The target is a post-transcriptional regulator from Fictibacillus, or possibly one domain of it. The site is a helical surface where many acidic side chains lie alongside hydrophobic ones, and the binder is an antibody Fv.

Target sequence: MNATSFEELQDQVEPALKSKTEEFHFLGYESVTSEEIWDCVIQKAQKKKVEVRLHVLVGLILNLSLTDFMNWLTLEAYKRDVK

Starting design: VH: EVQLVESGGGLVQPGGSLRLSCAASGFNFRHYYMNWVRQAPGKGLEWVGEIRRFLSDYTTHYAESVKGRFTISRDDSKNSLYLQMNSLKTEDTAVYYCARTPRSRYLRNSPDYNMGPWGQGTTVTVSS VL: DIVMTQTPLSLSVTPGQPASISCKSSQSVVDRYGISVLNWVLQKPGQSPQRLIYEASNRDSGVPDRFSGSGSGTDFTLKISRVEAEDVGVYYCMQNLIGMTFGQGTKLEIK

Here is the predicted structure of the unmutated complex.
């Protein structure tokens, strides 16, 4: 992936990230941040080796389910937690 | 070219206040966490604090030695980082540097990821 | 807080000979992606600090290949295969997982 294009796309998807963050907050998960949602989406995009395009990333953000995100977040918390 | 230029240092009495600035250029400032690091005369490097980027709601974290006295802020529209220092003590005497840190590992291969010069610093002397 | 401990704190090396500096962290500095967020920083006399190594083993742009970093988790090593006069200064390890915490520094001098 081109890191410059990736950074540019990050700015362009910010409204979608905010919208998804508000969606998860509405569902009762008020501590979720846009940073966490973005990290999740990027990891999924890299794992699937999808072409880095705006509409692809927007789709991944908007289609991200709370269940999948919370499962991902739980696994990442184990990796980062110091016990 | 990445540049970080610190300013605002000076001589101040204990209990006084001072505000430092860091002007950034040559990179997308908005996407980086920013840090203040200091070095007392003849001593090693000491982290002062961090301010995160917009995706983390600009949250801040501080070293215990400065908590409650120092405040970090940023203005992404001016590519500027600030350190407000209150209730200064003689042990706060140091050269103060600003430093960027990328928090996204997805930028690892970009020209901006591997570039992180430190500026020349700005000197704060707290003395009566 | 994460404490970074360097050994030795001082090195005196004959030019052309190798040097090795150890850095240990009080807890893991591995991020969510499995990457050790450990840097090596050099401060030459009278200069601002400059980064040499990031993510434990990657050299920054313009850093000679005689510098190499290794290790993961909590134990890290910086090696200089052949020390040169320009390598004089204080070397710091620094973690960047939680804030930015430095070791005490290792002063490298030429015999």
């Amino acid at each position: 992936m081109n890191a410059t294009s990736f950074e540019e796309l990050q700015d362009q998807v910010e409204p979608a990230l905010k919208s998804k963050t508000e969606e998860f907050h509405f569902l009762g998960y008020e501590s979720v941040t846009s940073e966490e949602i973005w990290d999740c989406v990027i990891q999924k995009a890299q794992k699937k080796k999808v072409e880095v395009r705006l509409h692809v990333l927007v789709g991944l953000i908007l289609n991200l389910s709370l269940t999948d995100f919370m499962n991902w977040l739980t696994l990442e918390a184990y990796k980062r937690d110091v016990k | 070219e990445v540049q970080l230029v610190e300013s605002g240092g000076g001589l101040v009495q204990p209990g006084g206040s001072l505000r430092l600035s860091c002007a950034a250029s040559g990179f997308n400032f908005r996407h980086y966490y920013m840090n203040w690091v200091r070095q007392a005369p003849g001593k090693g490097l000491e982290w002062v604090g961090e301010i995160r980027r917009f995706l983390s709601d600009y949250t801040t974290h501080y070293a215990e030695s400065v908590k409650g006295r120092f405040t970090i802020s940023r203005d992404d529209s001016k590519n500027s980082l600030y350190l407000q220092m209150n209730s200064l003590k003689t042990e706060d005497t140091a050269v103060y540097y600003c430093a960027r840190t990328p928090r996204s590992r997805y930028l690892r291969n970009s020209p901006d990821y591997n570039m992180g010069p430190w500026g020349q610093g700005t000197t704060v002397t707290v003395s009566s | 807080d994460i404490v970074m401990t360097q050994t030795p704190l001082s090195l005196s090396v004959t030019p052309g000979q190798p040097a090795s500096i150890s850095c240990k962290s009080s807890q893991s500095v591995v991020d969510r992606y499995g990457i050790s967020v450990l840097n090596w920083v050099l401060q030459k006399p009278g200069q601002s600090p400059q980064r040499l190594i990031y993510e434990a083993s990657n050299r920054d742009s313009g850093v000679p290949d005689r510098f190499s970093g290794s290790g993961s988790g909590t134990d890290f090593t910086l090696k200089i295969s052949r020390v040169e006069a320009e390598d004089v200064g204080v070397y710091y390890c620094m973690q960047n997982l939680i804030g930015m915490t430095f070791g005490q520094g290792t002063k490298l001098e030429i015999k």

All structures are predicted, and all binding outcomes are computed from their interfaces rather than measured. Numbering is sequential along each chain, and binder residues are marked VH or VL.

In the starting design, the first lead, VH Arg30 forms salt bridges with target Asp11 and Glu14, while VH His31 hydrogen-bonds to target Gln10 and Asp11. VH Arg53, Leu55 and Ser56 converge on target Glu35. CDR-H3 rests against target Ala3, Glu7 and Ile42, and CDR-L1 reaches target Asp39, Glu76 and Arg80.

## Round 1: VH N109Y

VH N109Y, in CDR-H3, is predicted to weaken binding. The asparagine has no consistent target partner and the variant cannot be placed reliably, so contacts do not explain the result. The starting design remains the current lead.

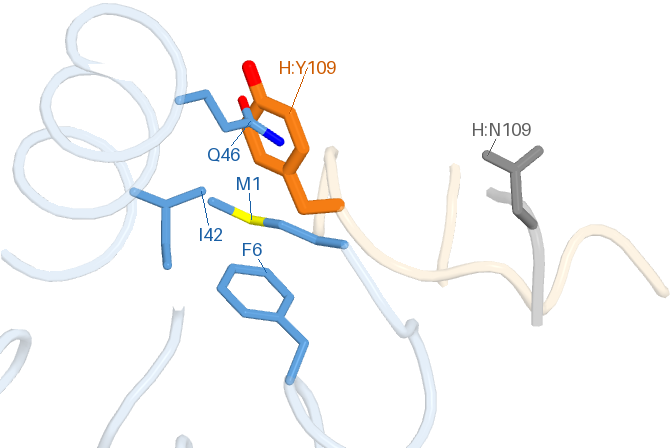
VH N109Y overlaid on the earlier pose near target Met1, Phe6, Ile42 and Gln46, with the old side chain gray, the new one orange and target residues blue. In every panel, a dashed line is a polar contact in that particular model; a bond that most other predictions lack is treated as absent in the text.

## Round 2: VH L107S

With VH L107S, in CDR-H3, predicted affinity increases. The leucine lies against target Ala3 and Glu7, whereas the serine only grazes target Ala3 and Phe6. The Fv shifts: VL Arg32 gains a salt bridge to target Glu76, VH Asp112 no longer sits near the like-charged target Glu7, and VH Leu55 leaves target Gln10. The smaller side chain may permit a pose with better-matched charges. The edit is carried forward.

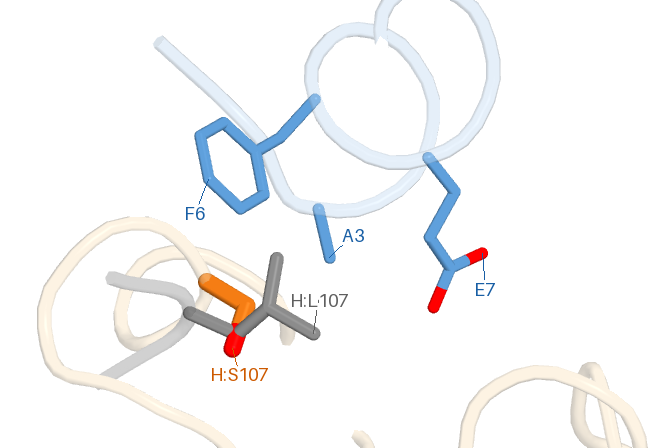
VH L107S with target Ala3, Phe6 and Glu7.

## Round 3: VH H31F

The CDR-H1 variant VH H31F is expected to be a much weaker binder. The histidine sits against target Glu7, Gln10 and Asp11 and hydrogen-bonds to the last two, while the variant has no dependable pose. Phenylalanine keeps a ring but lacks the nitrogens that this polar patch probably requires. The histidine stays.

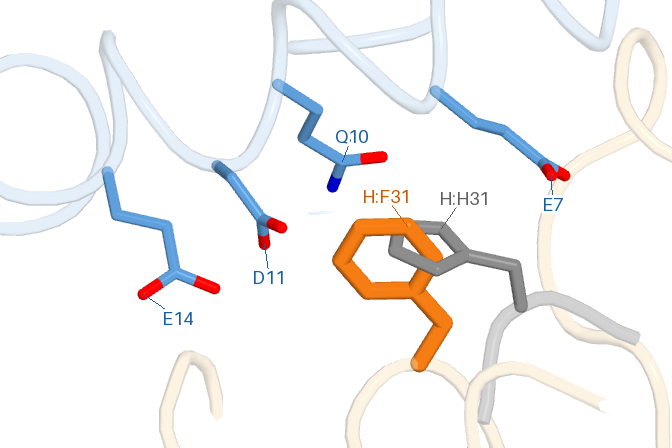
VH H31F with target Glu7, Gln10, Asp11 and Glu14.

## Round 4: VL I98D

VL I98D, in CDR-L3, is predicted to impair binding. The isoleucine brushes target Asp81, and the aspartate finds no lasting partner, perhaps because the two acids repel. In the altered pose, VH Tyr33 hydrogen-bonds to target Glu35 and VH Leu55 meets target Gln10 and Leu17. However, that leucine loses its backbone hydrogen bond to target Glu35, and VL Arg32 its salt bridge to target Glu76. The edit is dropped.

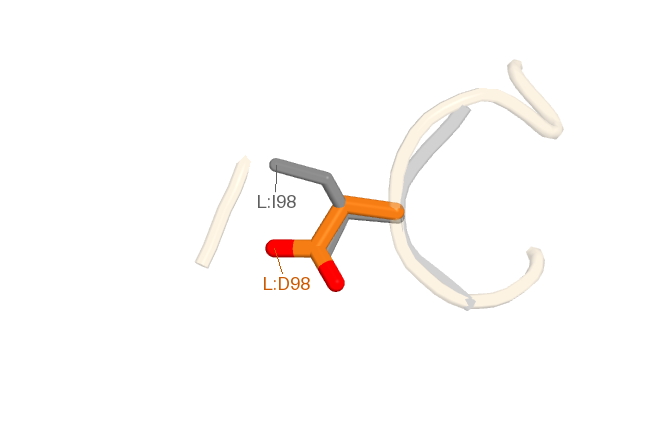
VL I98D, with the old binder overlaid on the new pose.

## Round 5: VH N28D

Predicted affinity decreases sharply with VH N28D, in CDR-H1. The asparagine rests against target Glu7. The variant's placement is uncertain, but aspartate adds a negative charge with little change in shape, making repulsion from that glutamate a plausible cause. The current lead stands.

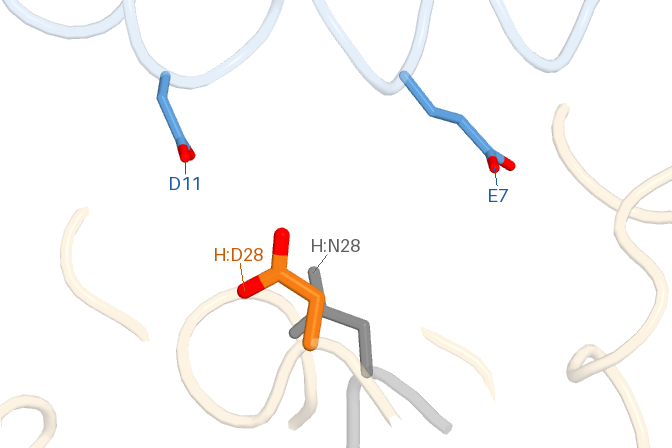
VH N28D with target Glu7 and Asp11.

## Round 6: VH R53K

VH R53K, in CDR-H2, is expected to give a weaker binder. Lysine preserves the salt bridge to target Glu35 but not arginine's hydrogen bond to target Gln10. As the Fv moves, VH Tyr33, Phe54 and Leu55 gain contacts, but VH His31 loses its packing against target Glu7 and its bond to target Gln10. The salt bridge from VL Arg32 to target Glu76 also breaks. Arginine's broader, branched tip seems better able to span two partners, and it is retained.

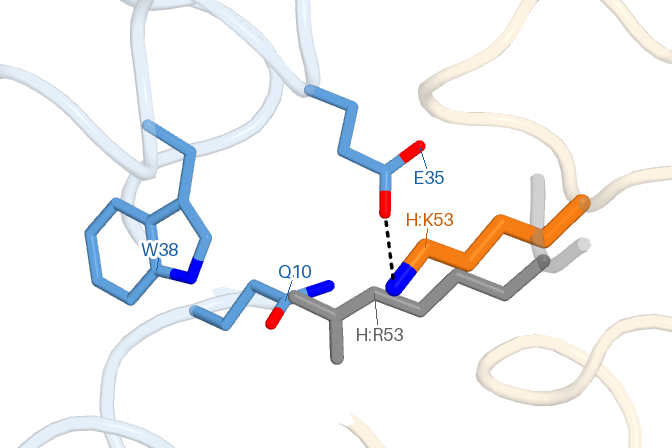
VH R53K with target Gln10, Glu35 and Trp38.

## Round 7: VH T101I

With VH T101I, near the base of CDR-H3, predicted affinity decreases. The threonine makes no persistent target contact and the variant yields no trustworthy pose, leaving the cause unclear. The edit is not kept.

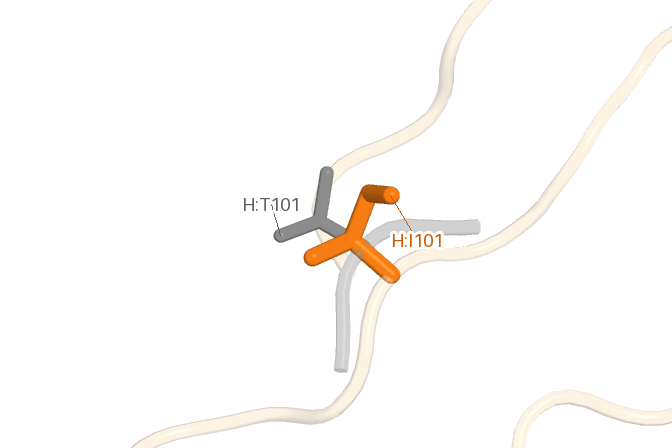
VH T101I overlaid on the earlier pose.

## Round 8: VH D57S/R103Q

VH D57S/R103Q, spanning CDR-H2 and CDR-H3, is predicted to impair binding severely. In the current lead, VH Asp57 only skims target Thr33 and VH Arg103 has no regular partner. The variant cannot be positioned with confidence. Removing two charges might alter the loops or their attraction to the target, but neither edit can be singled out. Both are discarded.

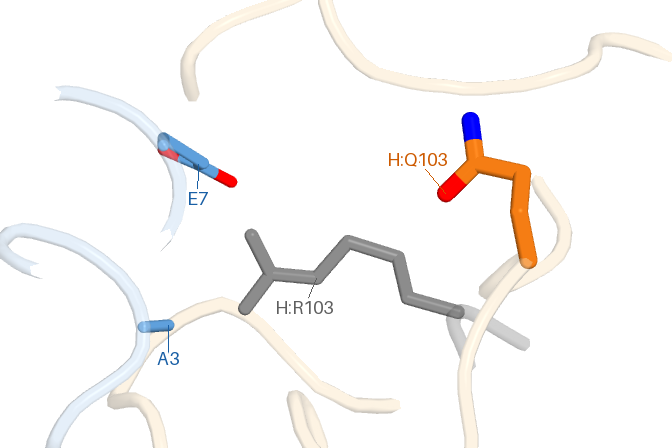
VH R103Q overlaid on the earlier pose near target Ala3 and Glu7.

## Round 9: VH Y106F/N109Y

The CDR-H3 variant VH Y106F/N109Y is expected to be a far weaker binder. Beforehand, VH Tyr106 lies against target Phe6, Ile42 and Gln46, and VH Asn109 against target Met1. The pair removes a hydroxyl and adds a bulky ring nearby, and no reliable pose emerges to show what either change does. The current lead is unchanged.

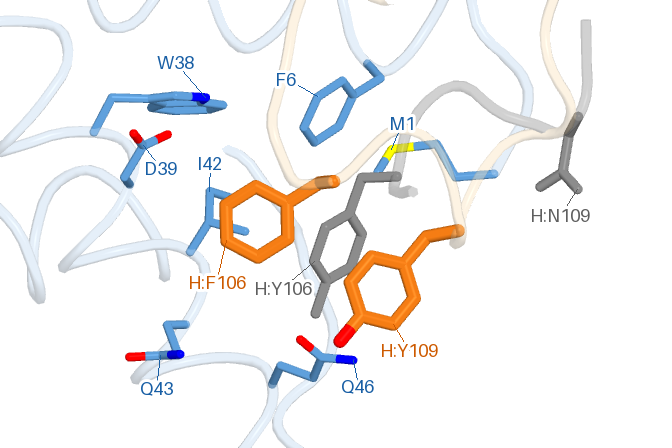
VH Y106F/N109Y overlaid on the earlier pose near target Met1, Phe6, Ile42 and Gln46.

## Round 10: VL I98Y

VL I98Y leaves predicted affinity about the same. A glancing contact with target Asp81 gives way to one with target Arg80, the pose moves, and VH Ser56 loses its hydrogen bond to target Glu35. This peripheral position appears to accept either uncharged side chain more readily than aspartate. The isoleucine stays.

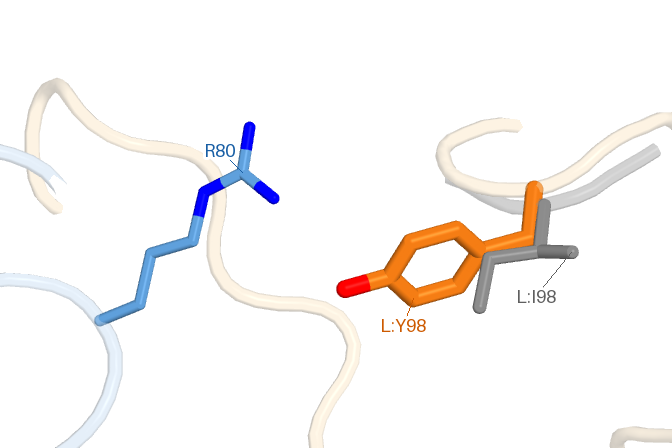
VL I98Y near target Arg80, with the old binder overlaid on the new pose.

## Round 11: VH N109Y

VH N109Y, now made alone on the lead carrying VH L107S, is predicted to strengthen binding. The side chain trades target Met1 for target Ile42, a suitable hydrophobic partner for a ring. In the shifted pose, VH Asp57 forms a salt bridge with target Lys18 and VH Ser110 settles against target Phe6. This variant becomes the current lead.

The opposite outcome in round 1 suggests that the tyrosine depends on the room or loop position afforded by VH Ser107. The round 9 variant differs from this one only by VH Y106F, which implicates the missing hydroxyl, at least alongside VH Tyr109.

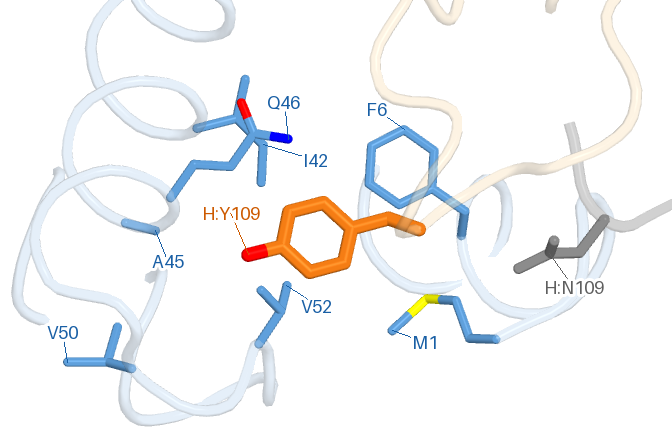
VH N109Y near target Met1, Phe6, Ile42 and Gln46, with the old binder overlaid on the new pose.

## Round 12: VH H31R/L55P

Predicted affinity decreases steeply with VH H31R/L55P, in CDR-H1 and CDR-H2. In the current lead, VH His31 fits against target Glu7, Gln10 and Asp11, hydrogen-bonding to the last. VH Leu55 covers target Ser34 and Glu35 and bonds to the latter backbone to backbone. The variant's pose is unresolved. Arginine may be too long, and proline restricts the backbone and lacks an amide hydrogen, but their effects cannot be separated. Neither is adopted.

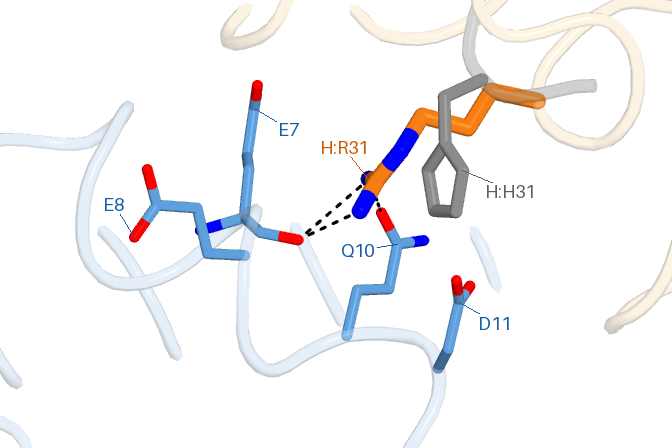
VH H31R with target Glu7, Glu8, Gln10 and Asp11.

## Round 13: VH Y106N

VH Y106N, in CDR-H3, is predicted to weaken binding. The tyrosine now only grazes target Asp39, whereas asparagine contacts target Phe6 and hydrogen-bonds to target Gln46. Despite these local gains, VH Asp57 loses its salt bridge to target Lys18 and VH Ser110 parts from target Phe6. Together with the phenylalanine variant, this suggests that the whole tyrosine helps organize the loop. It is retained.

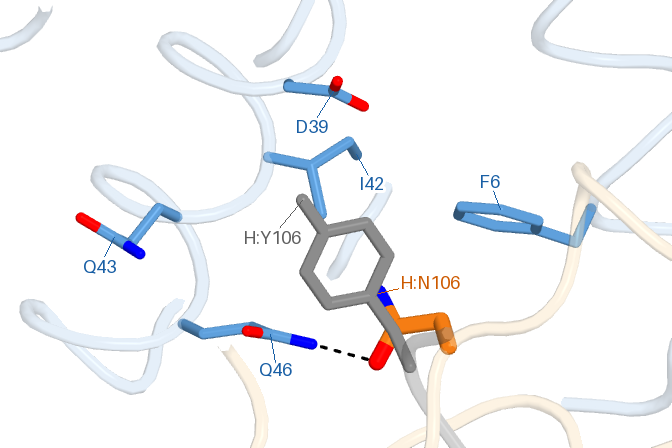
VH Y106N with target Phe6, Asp39, Ile42, Gln43 and Gln46.

## Round 14: VH L55G

A much weaker binder is expected from VH L55G, in CDR-H2. The leucine supplies packing against target Ser34 and Glu35 and a backbone hydrogen bond, while the variant has no credible placement. Glycine removes the side chain and probably loosens the loop. The edit is rejected.

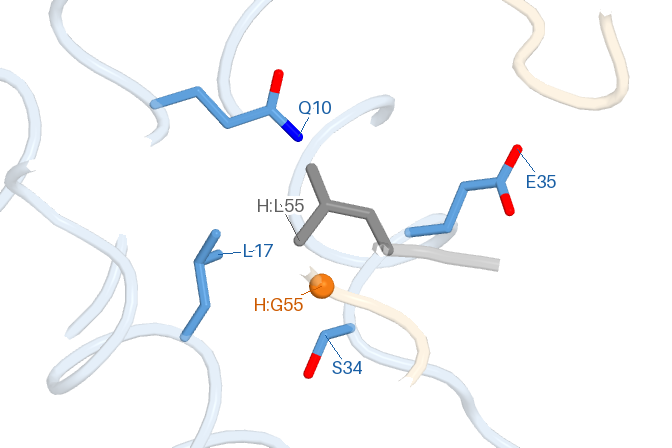
VH L55G with target Gln10, Leu17, Ser34 and Glu35.

## Round 15: VH F54S/S110M

VH F54S/S110M, in CDR-H2 and CDR-H3, is predicted to improve binding. Where VH Phe54 leans on target Glu14, serine hydrogen-bonds to it and adds a backbone hydrogen bond to target Lys18. VH Ser110 reaches only target Phe6, but methionine extends across target Phe6, Glu7 and Ile42.

The pose adjusts, bringing VH Arg30 against target Asp11 and VH Leu55 against target Glu14 and Trp38. That leucine gives up its backbone bond to target Glu35, and VL Arg32 loses a salt bridge to target Asp39. Each edit plausibly suits its surroundings, one charged and one largely hydrophobic, though neither is tested alone. Both are kept.

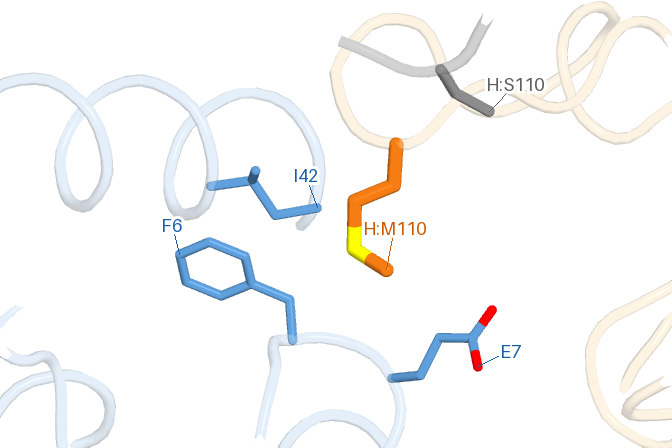
VH S110M near target Phe6, Glu7 and Ile42, with the old binder overlaid on the new pose.

## Final design and site preferences

The best design in the series carries VH F54S/L107S/N109Y/S110M. Its interface is confidently modelled, and it is expected to be a much stronger binder than the start.

Final design: VH: EVQLVESGGGLVQPGGSLRLSCAASGFNFRHYYMNWVRQAPGKGLEWVGEIRRSLSDYTTHYAESVKGRFTISRDDSKNSLYLQMNSLKTEDTAVYYCARTPRSRYSRYMPDYNMGPWGQGTTVTVSS VL: DIVMTQTPLSLSVTPGQPASISCKSSQSVVDRYGISVLNWVLQKPGQSPQRLIYEASNRDSGVPDRFSGSGSGTDFTLKISRVEAEDVGVYYCMQNLIGMTFGQGTKLEIK

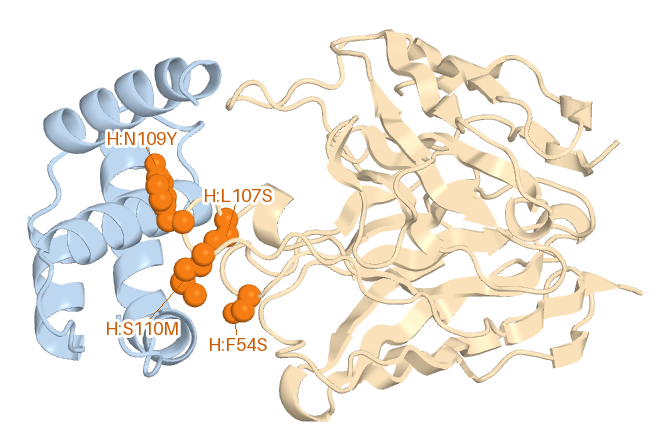
The final complex, with the target pale blue, the binder pale orange and side chains that differ from the start as orange spheres.

The predictions favor a VH-dominated interface that meets the target's acids with hydrogen-bond donors and positive charges. VH Asn28 and Arg103 engage target Glu7, VH Arg30 and His31 engage target Asp11, and VH Tyr33, Arg53 and Ser56 surround target Glu35. Further salt bridges join VH Asp57 to target Lys18, VH Arg108 to target Glu76, and VL Arg32 to target Glu36.

They also favor hydrophobic bulk in specific places: VH Leu55 against target Leu17 and Trp38, and VH Tyr109 against target Ile42, provided the small VH Ser107 accompanies it. Polar VH Ser54 and hydrophobic VH Met110 are supported as a pair.

The predictions disfavor aspartate at VH 28 or VL 98, phenylalanine at VH 31, lysine at VH 53, glycine at VH 55 and isoleucine at VH 101. They also argue for keeping VH Tyr106, even when its direct contact with the target is slight.